Mutations in a Minibinder Directed at a Bacterial Sigma Subunit

The target was a bacterial RNA polymerase sigma subunit.

Target sequence: MSDEPDPLEAVYDELRRLAARRMASESAGHSLSPTALVHEAWARLAAGSVVWNDRNHFLRLAAVCMRRILVDHARRRGAAKRGGGTPGETLDDVAQPERSEELLALDEALGDMALERPDHARLVELRFFGGLSSDEAAQALGVSASTADRMWRYARGWLQIRIAGDITGDAGN

Starting binder sequence: MSKSEKIKKEVIKYYNEKLEELYNKDEEGLLSDEEFDELAESFREEAEAIIKIYEEVEKEFEQ

Folding the sequences together gives this model.
């Protein structure tokens, strides 16, 4: 009998790859490592007895899990800042306060988008939170690459207008 | 809901309607990517400027 990779090990490796891509845009001092993100996302997927039918379904679930983890992490950092003021602040917290605020504003705006344009909200979730490329996100949604590009441009503009005045710096995502 | 929050919602609604018109043109192939991005950015800048003015006025009255 030939030795094959465990199907669950292959899924874990894919999740690790996605988490690494998502965290690659964060500063080196970020308190949530790619390994921590992968471990937490895997625990949520495994604990839910999640059954996925294909890779696209898995990618959508992974993006949802990573979004929840990243938003929860940003909330804890924001609460620590408000509750603690300056004492106990680390250099990393000072260096990145606007990124936490930007992430929370994005999450709130994305919830508003989902009420009117759920597929656009899913595209943002896949690309921004799930670490998917433009082509991977188009495949996961079942749309053409050109349709996904137009959806992405609209969604970015919509979210930026929705959160106008809520953030202090250039968001540069 | 405060007056500045009500105005913020109205401003966002207005510029989202403008963006939706732009999106319809983009789906019809009537815009380049650069044209879309430039107009969408101008909408964001205009919305931000209006919202900040009303928030500053309300902040001053609350102090």
């Amino acid at each position: 009998m030939s030795d094959e990779p465990d199907p669950l090990e292959a899924v874990y490796d894919e999740l690790r790859r996605l988490a690494a891509r998502r965290m690659a845009s964060e500063s080196a001092g970020h308190s949530l490592s790619p390994t921590a993100l992968v471990h937490e996302a895997w625990a949520r997927l495994a604990a839910g007895s999640v059954v996925w039918n294909d890779r696209n379904h898995f990618l959508r679930l992974a993006a949802v899990c990573m979004r929840r983890i990243l938003v929860d992490h940003a909330r804890r950092r924001g609460a620590a800042k408000r509750g603690g003021g300056t004492p106990g602040e680390t250099l990393d917290d000072v260096a990145q306060p606007e990124r936490s605020e930007e992430l929370l504003a994005l999450d709130e705006a994305l919830g508003d988008m989902a009420l009117e344009r759920p597929d656009h909200a899913r595209l943002v979730e896949l690309r921004f939170f799930g670490g998917l490329s433009s082509d991977e996100a188009a495949q996961a949604l079942g749309v053409s690459a050109s349709t996904a590009d137009r959806m992405w441009r609209y969604a970015r503009g919509w979210l930026q207008i929705r959160i106008a005045g809520d953030i202090t710096g250039d968001a540069g995502n | 809901m405060s007056k500045s929050e009500k105005i913020k919602k109205e401003v966002i609604k207005y510029y989202n309607e403008k963006l939706e018109e732009l999106y319809n043109k983009d789906e019809e192939g009537l815009l380049s990517d650069e044209e879309f991005d430039e107009l969408a950015e101008s909408f964001r800048e205009e919305a931000e400027a209006i919202i900040k003015i009303y928030e500053e006025v309300e902040k001053e009255f609350e102090q």

All structures and outcomes here were predicted by computation, and none was measured experimentally.

The first design changed D to N at position 33 and R to L at position 44, both in the binder's second helix, and was predicted to boost binding. N33 exchanged a salt bridge with the target's R153 for a hydrogen bond. L44 kept the arginine's contact with the target's Q160 and added I161, a natural partner for leucine, which the binder's I12 now touched as well. Either mutation could have supplied the gain, and this design became the reference.

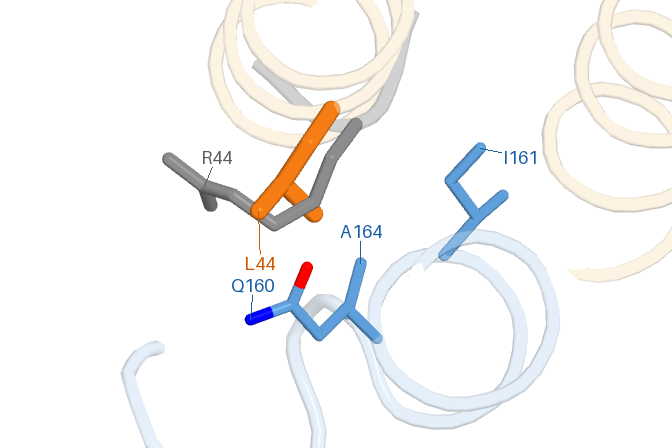
R to L at position 44 near the target's Q160, I161 and A164, with the old side chain gray, the new one orange and target residues blue. Throughout, dashed lines are the polar contacts of just the one model drawn; the description keeps to bonds found in a majority of the models.

Changing N to L at position 16 and L to K at position 19, in the first helix, was predicted to be very harmful. N16 had rested on the target's W158, and L19 on Y154, G157 and W158. No reliable binding arrangement emerged, plausibly because lysine brought a charge onto this largely nonpolar surface.

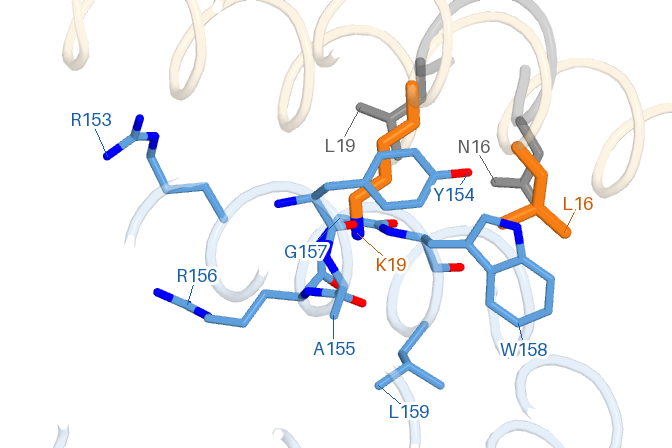
L to K at position 19 and N to L at position 16, overlaid on the reference pose near the target's Y154, G157 and W158.

The next design combined Y to W at position 15, E to Y at position 27 and L to F at position 44, and predicted binding fell sharply. W15 still met the target's I161, Y27 only grazed R150 as the glutamate had, and F44 added A164 to Q160 and I161. The binder sat differently, however, perhaps to accommodate the larger side chains.

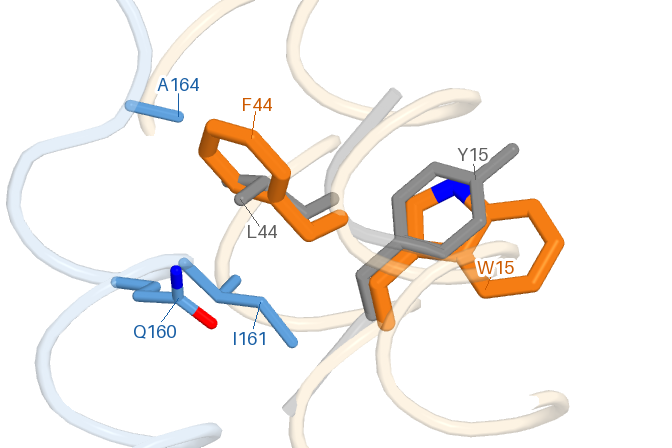
Y to W at position 15 and L to F at position 44, with the target's Q160, I161 and A164.

Together, N to E at position 16, Y to S at position 23 and D to N at position 26 were predicted to diminish binding greatly, leaving the binder's placement uncertain. Y23 had lain against the target's R117, H120, R150, M151 and Y154 and donated or accepted a hydrogen bond at H120. Serine is too short to span that site. The design also put a charge beside the target's W158 and removed the acid that paired with R153, so the blame could not be apportioned.

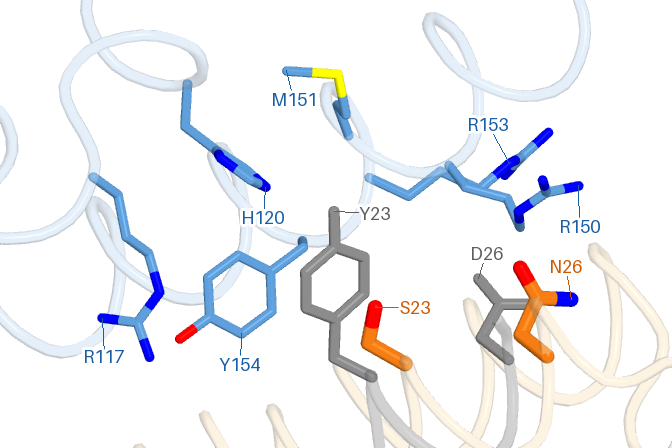
Y to S at position 23 and D to N at position 26, with the target's H120, R150, R153 and Y154.

A design with Y to Q at position 23 and N to D at position 33 was predicted to be severely harmful. No dependable complex was modelled. Since the starting binder had carried D33, suspicion fell on glutamine, which can form hydrogen bonds but lacks a broad ring to lay against the target's H120 and Y154.

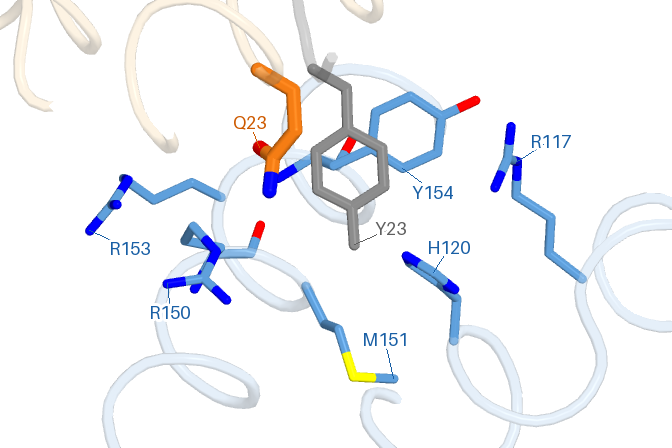
Y to Q at position 23, with the target's R117, H120, R150 and Y154.

Predicted binding dropped steeply with E to S at position 20 and Y to V at position 23. E20 had formed a salt bridge with the target's R117, which serine cannot do, and valine has neither the reach nor the hydroxyl of tyrosine. Either loss might explain why the binder found no convincing position.

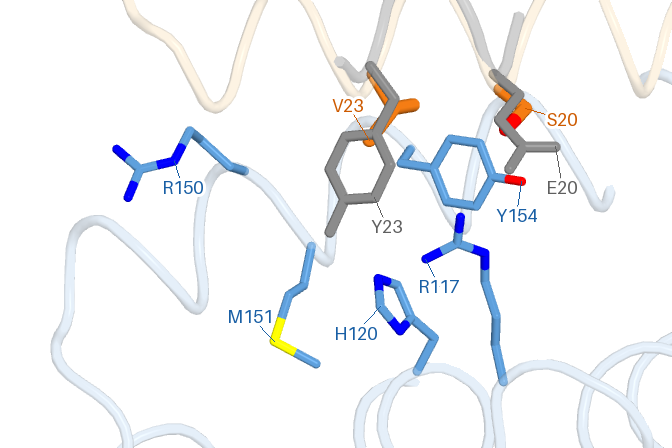
Y to V at position 23 and E to S at position 20, overlaid on the reference pose near the target's R117, H120 and Y154.

The combination of D to L at position 26, F to Y at position 36 and K to R at position 52 was predicted to be helpful. L26 gave up the salt bridge with the target's R153 but stayed against R150, whose hydrocarbon stem can accommodate a leucine. Y36 retained R153 and lost Y154, while position 52 made no consistent contact before or after. The binder's D37 took over the pairing with R153, perhaps making D26 dispensable, although N33 lost its hydrogen bond and Y23 its contact with the target's M151. All three mutations entered the reference.

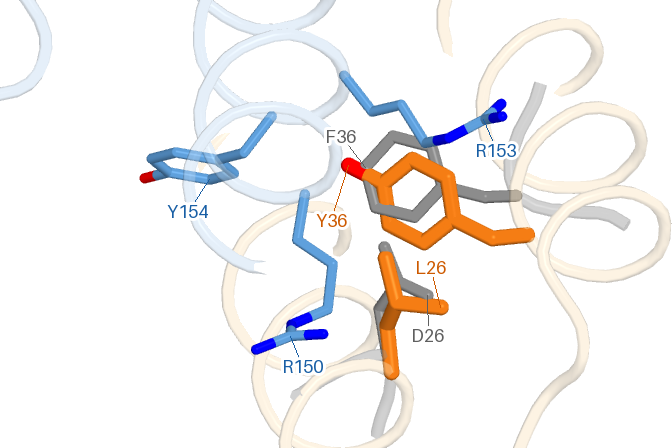
D to L at position 26 and F to Y at position 36, with the target's R150, R153 and Y154.

Replacing Y with Q at position 23 and Y with A at position 36 was predicted to diminish binding drastically. The mutations removed both the ring against the target's H120, R150 and Y154 and the ring against R153. With so much packing surface gone, the absence of a credible complex was understandable.

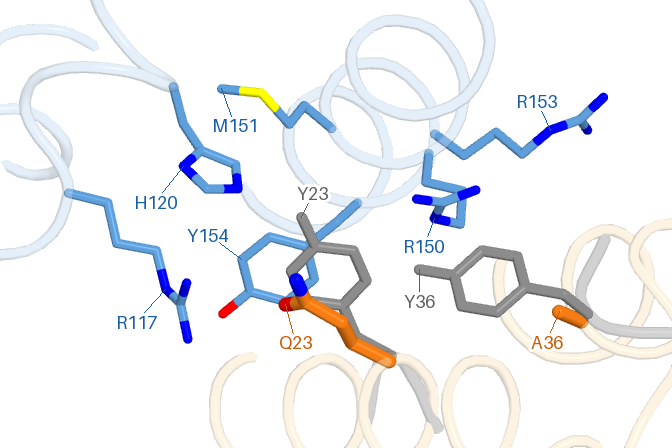
Y to Q at position 23 and Y to A at position 36, overlaid on the reference pose near the target's H120, R153 and Y154.

Y to F at position 36 with L to Y at position 44 was predicted to be harmless. F36 regained the target's Y154, Y44 reached A164 as well as Q160 and I161, and the binder's N33 formed a hydrogen bond with the target's D149. These additions brought no net advantage, and the reference was retained.

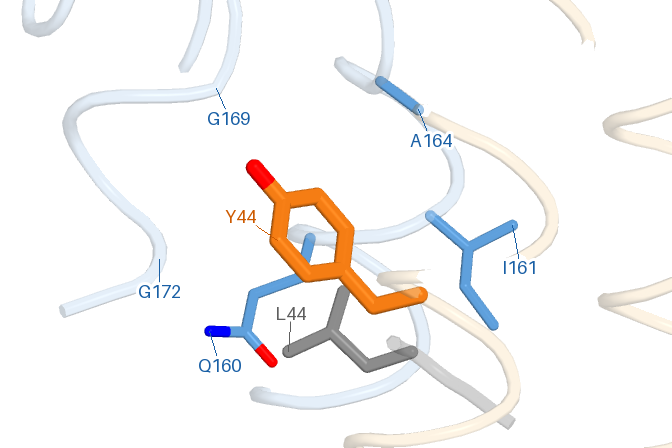
L to Y at position 44, with the target's Q160, I161 and A164.

Mutating I to V at position 12 and L to W at position 44 was predicted to be harmful, though less so than the earlier setbacks. V12 kept the target's R162 and added I161, which the binder's L19 also touched, while W44 had the same partners as leucine. The contacts did not explain the decline.

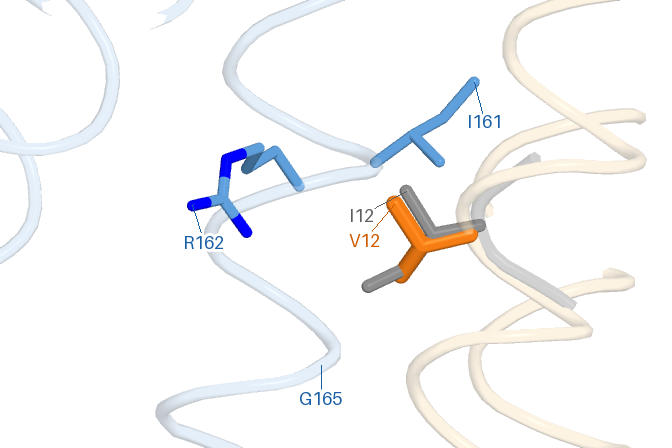
I to V at position 12, with the target's I161, R162 and G165.

For I to F at position 12 and Y to W at position 23, the prediction was a large loss of binding, with no trustworthy placement. Phenylalanine added bulk where isoleucine had met the target's R162. Tryptophan remained aromatic, but its wider ring and lack of a hydroxyl may have suited the site at H120 poorly.

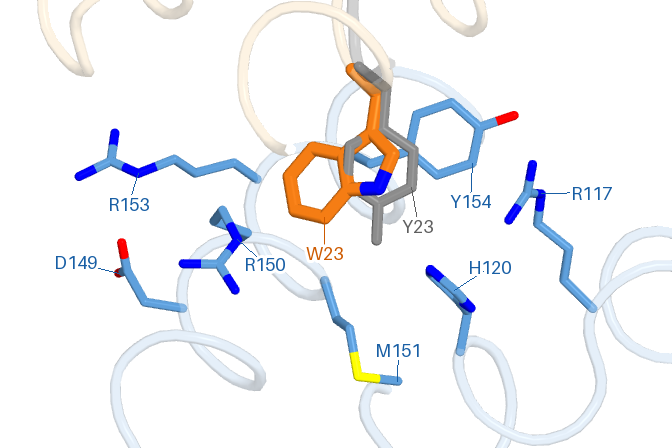
Y to W at position 23, overlaid on the reference pose near the target's H120, R150 and Y154.

N to L at position 16, this time with F to L at position 61, was predicted to boost binding. L16 lay on the target's W158 and I161, as asparagine had, but offered them a nonpolar surface, and the binder's L19 gained contact with I161. Neither residue at position 61 engaged the target steadily, making L16 the likelier contributor. The result also pointed to K19 as the cause of the second design's loss. Both mutations were carried into the reference.

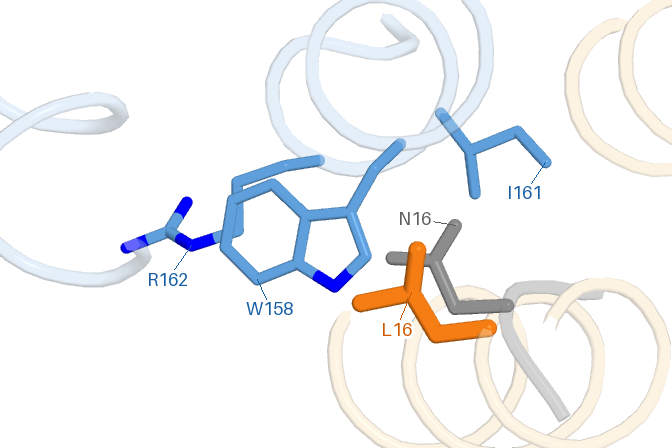
N to L at position 16, with the target's W158, I161 and R162.

The design bearing E to M at position 27 and E to R at position 48 was predicted to be highly harmful. The glutamates had only brushed the target's R150 and A164, respectively. Neither replacement held a contact, and the binder adopted another pose. Losing acidic charge near an arginine-rich surface may have mattered, but such marginal contacts explained little.

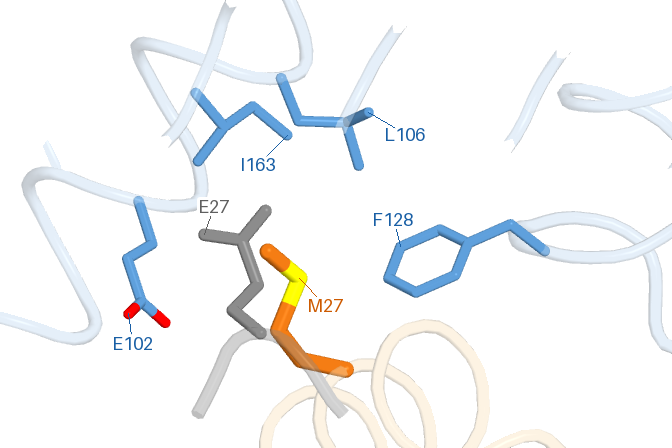
E to M at position 27, with the reference binder overlaid on the new pose near the target's E102, L106, F128 and I163.

Three mutations in the second helix, Y to F at position 36, E to L at position 45 and E to R at position 48, left predicted binding essentially unchanged. F36 again added the target's Y154, position 45 remained out of steady contact, and R48 skimmed A164 and D170. R48 was thus tolerated here, which cast suspicion on M27 in the preceding design. The reference stayed as it was.

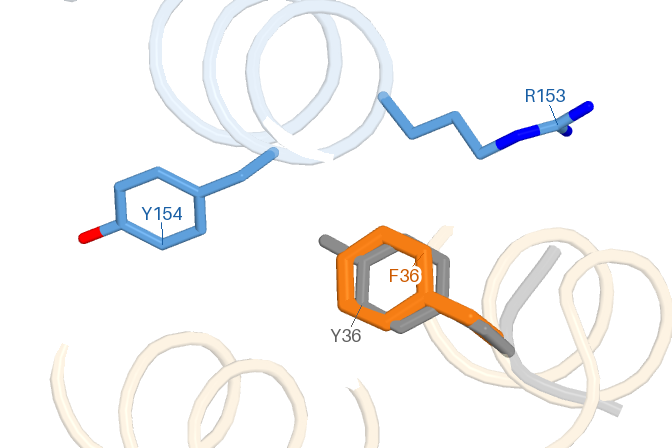
Y to F at position 36, with the target's R153 and Y154.

Pairing E to V at position 20 with Y to W at position 23 was predicted to diminish binding severely. Valine could not form the salt bridge with the target's R117, and tryptophan lacked the hydroxyl that probably bonded to H120. As with every other replacement of Y23, no reliable complex resulted.

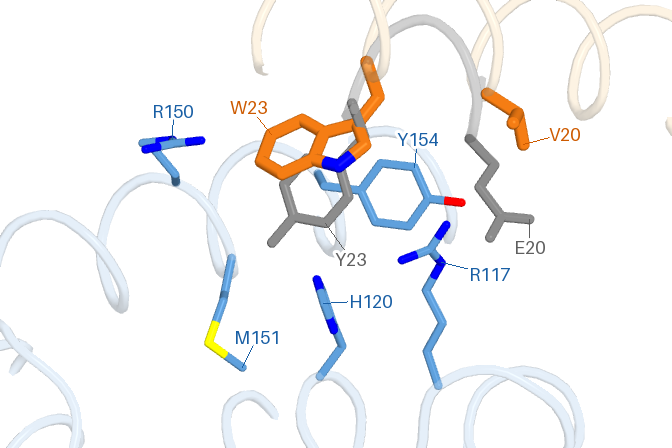
Y to W at position 23 and E to V at position 20, with the target's R117, H120 and Y154.

M to P at position 1 and K to A at position 9 were predicted to be harmless, and were not adopted. These positions, in the binder's terminal loop and first helix, had no lasting contact with the target in either form.

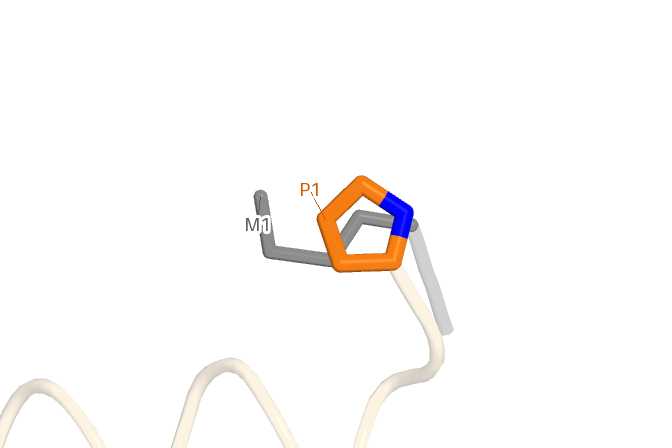
M to P at position 1, with no target residue close enough to be drawn.

Changing L to Y at position 26 and D to F at position 37 was predicted to be strongly harmful. Y26 touched the target's R153 in addition to R150, but F37 lost the salt bridge with R153 and found no stable partner. With neither position acidic, that arginine probably lacked a countercharge, although the bulk of Y26 could also have contributed.

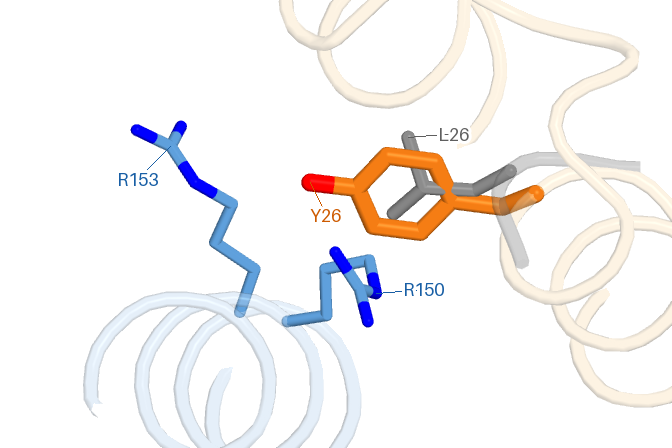
L to Y at position 26, with the target's R150 and R153.

The best design overall was the twelfth, predicted to bind far better than the starting binder through a confidently modelled interface. It carried L16, L26, N33, Y36, L44, R52 and L61.

Final binder sequence: MSKSEKIKKEVIKYYLEKLEELYNKLEEGLLSNEEYDELAESFLEEAEAIIRIYEEVEKELEQ

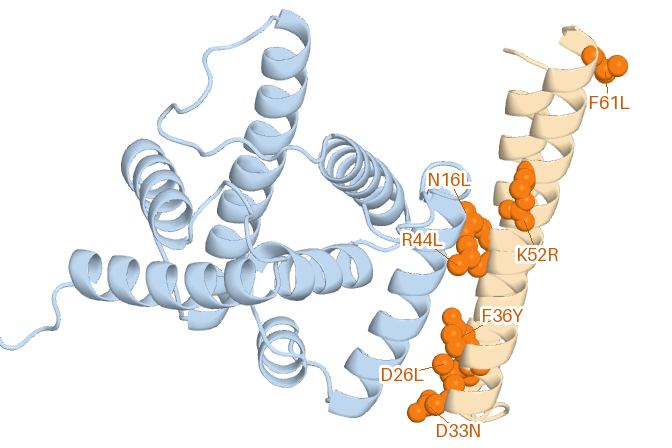
The final complex, with the target pale blue, the binder pale orange and side chains that differ from the start as orange spheres.

For this target, the predictions favored a nonpolar face against Y154, G157, W158, I161 and R162, supplied by the binder's I12, Y15, L16 and L19, with L44 against the target's Q160 and I161. They most consistently favored tyrosine at binder position 23, packed among the target's R117, R150 and Y154 and hydrogen bonded to H120, although that position was never mutated alone. The target's arginines appeared to want both charge and packing: E20 for R117, L26 for R150, and for R153 an acid such as D37 together with N33 and either tyrosine or phenylalanine at position 36.

The predictions argued against replacing Y23, placing a charge at position 19, or leaving the target's R117 or R153 without an acidic partner. Larger rings at positions 12, 15, 26 and 44 brought no predicted gain, and both designs that replaced E27 fared badly despite its slight contact. Because mutations were always made in groups, these preferences remain inferences.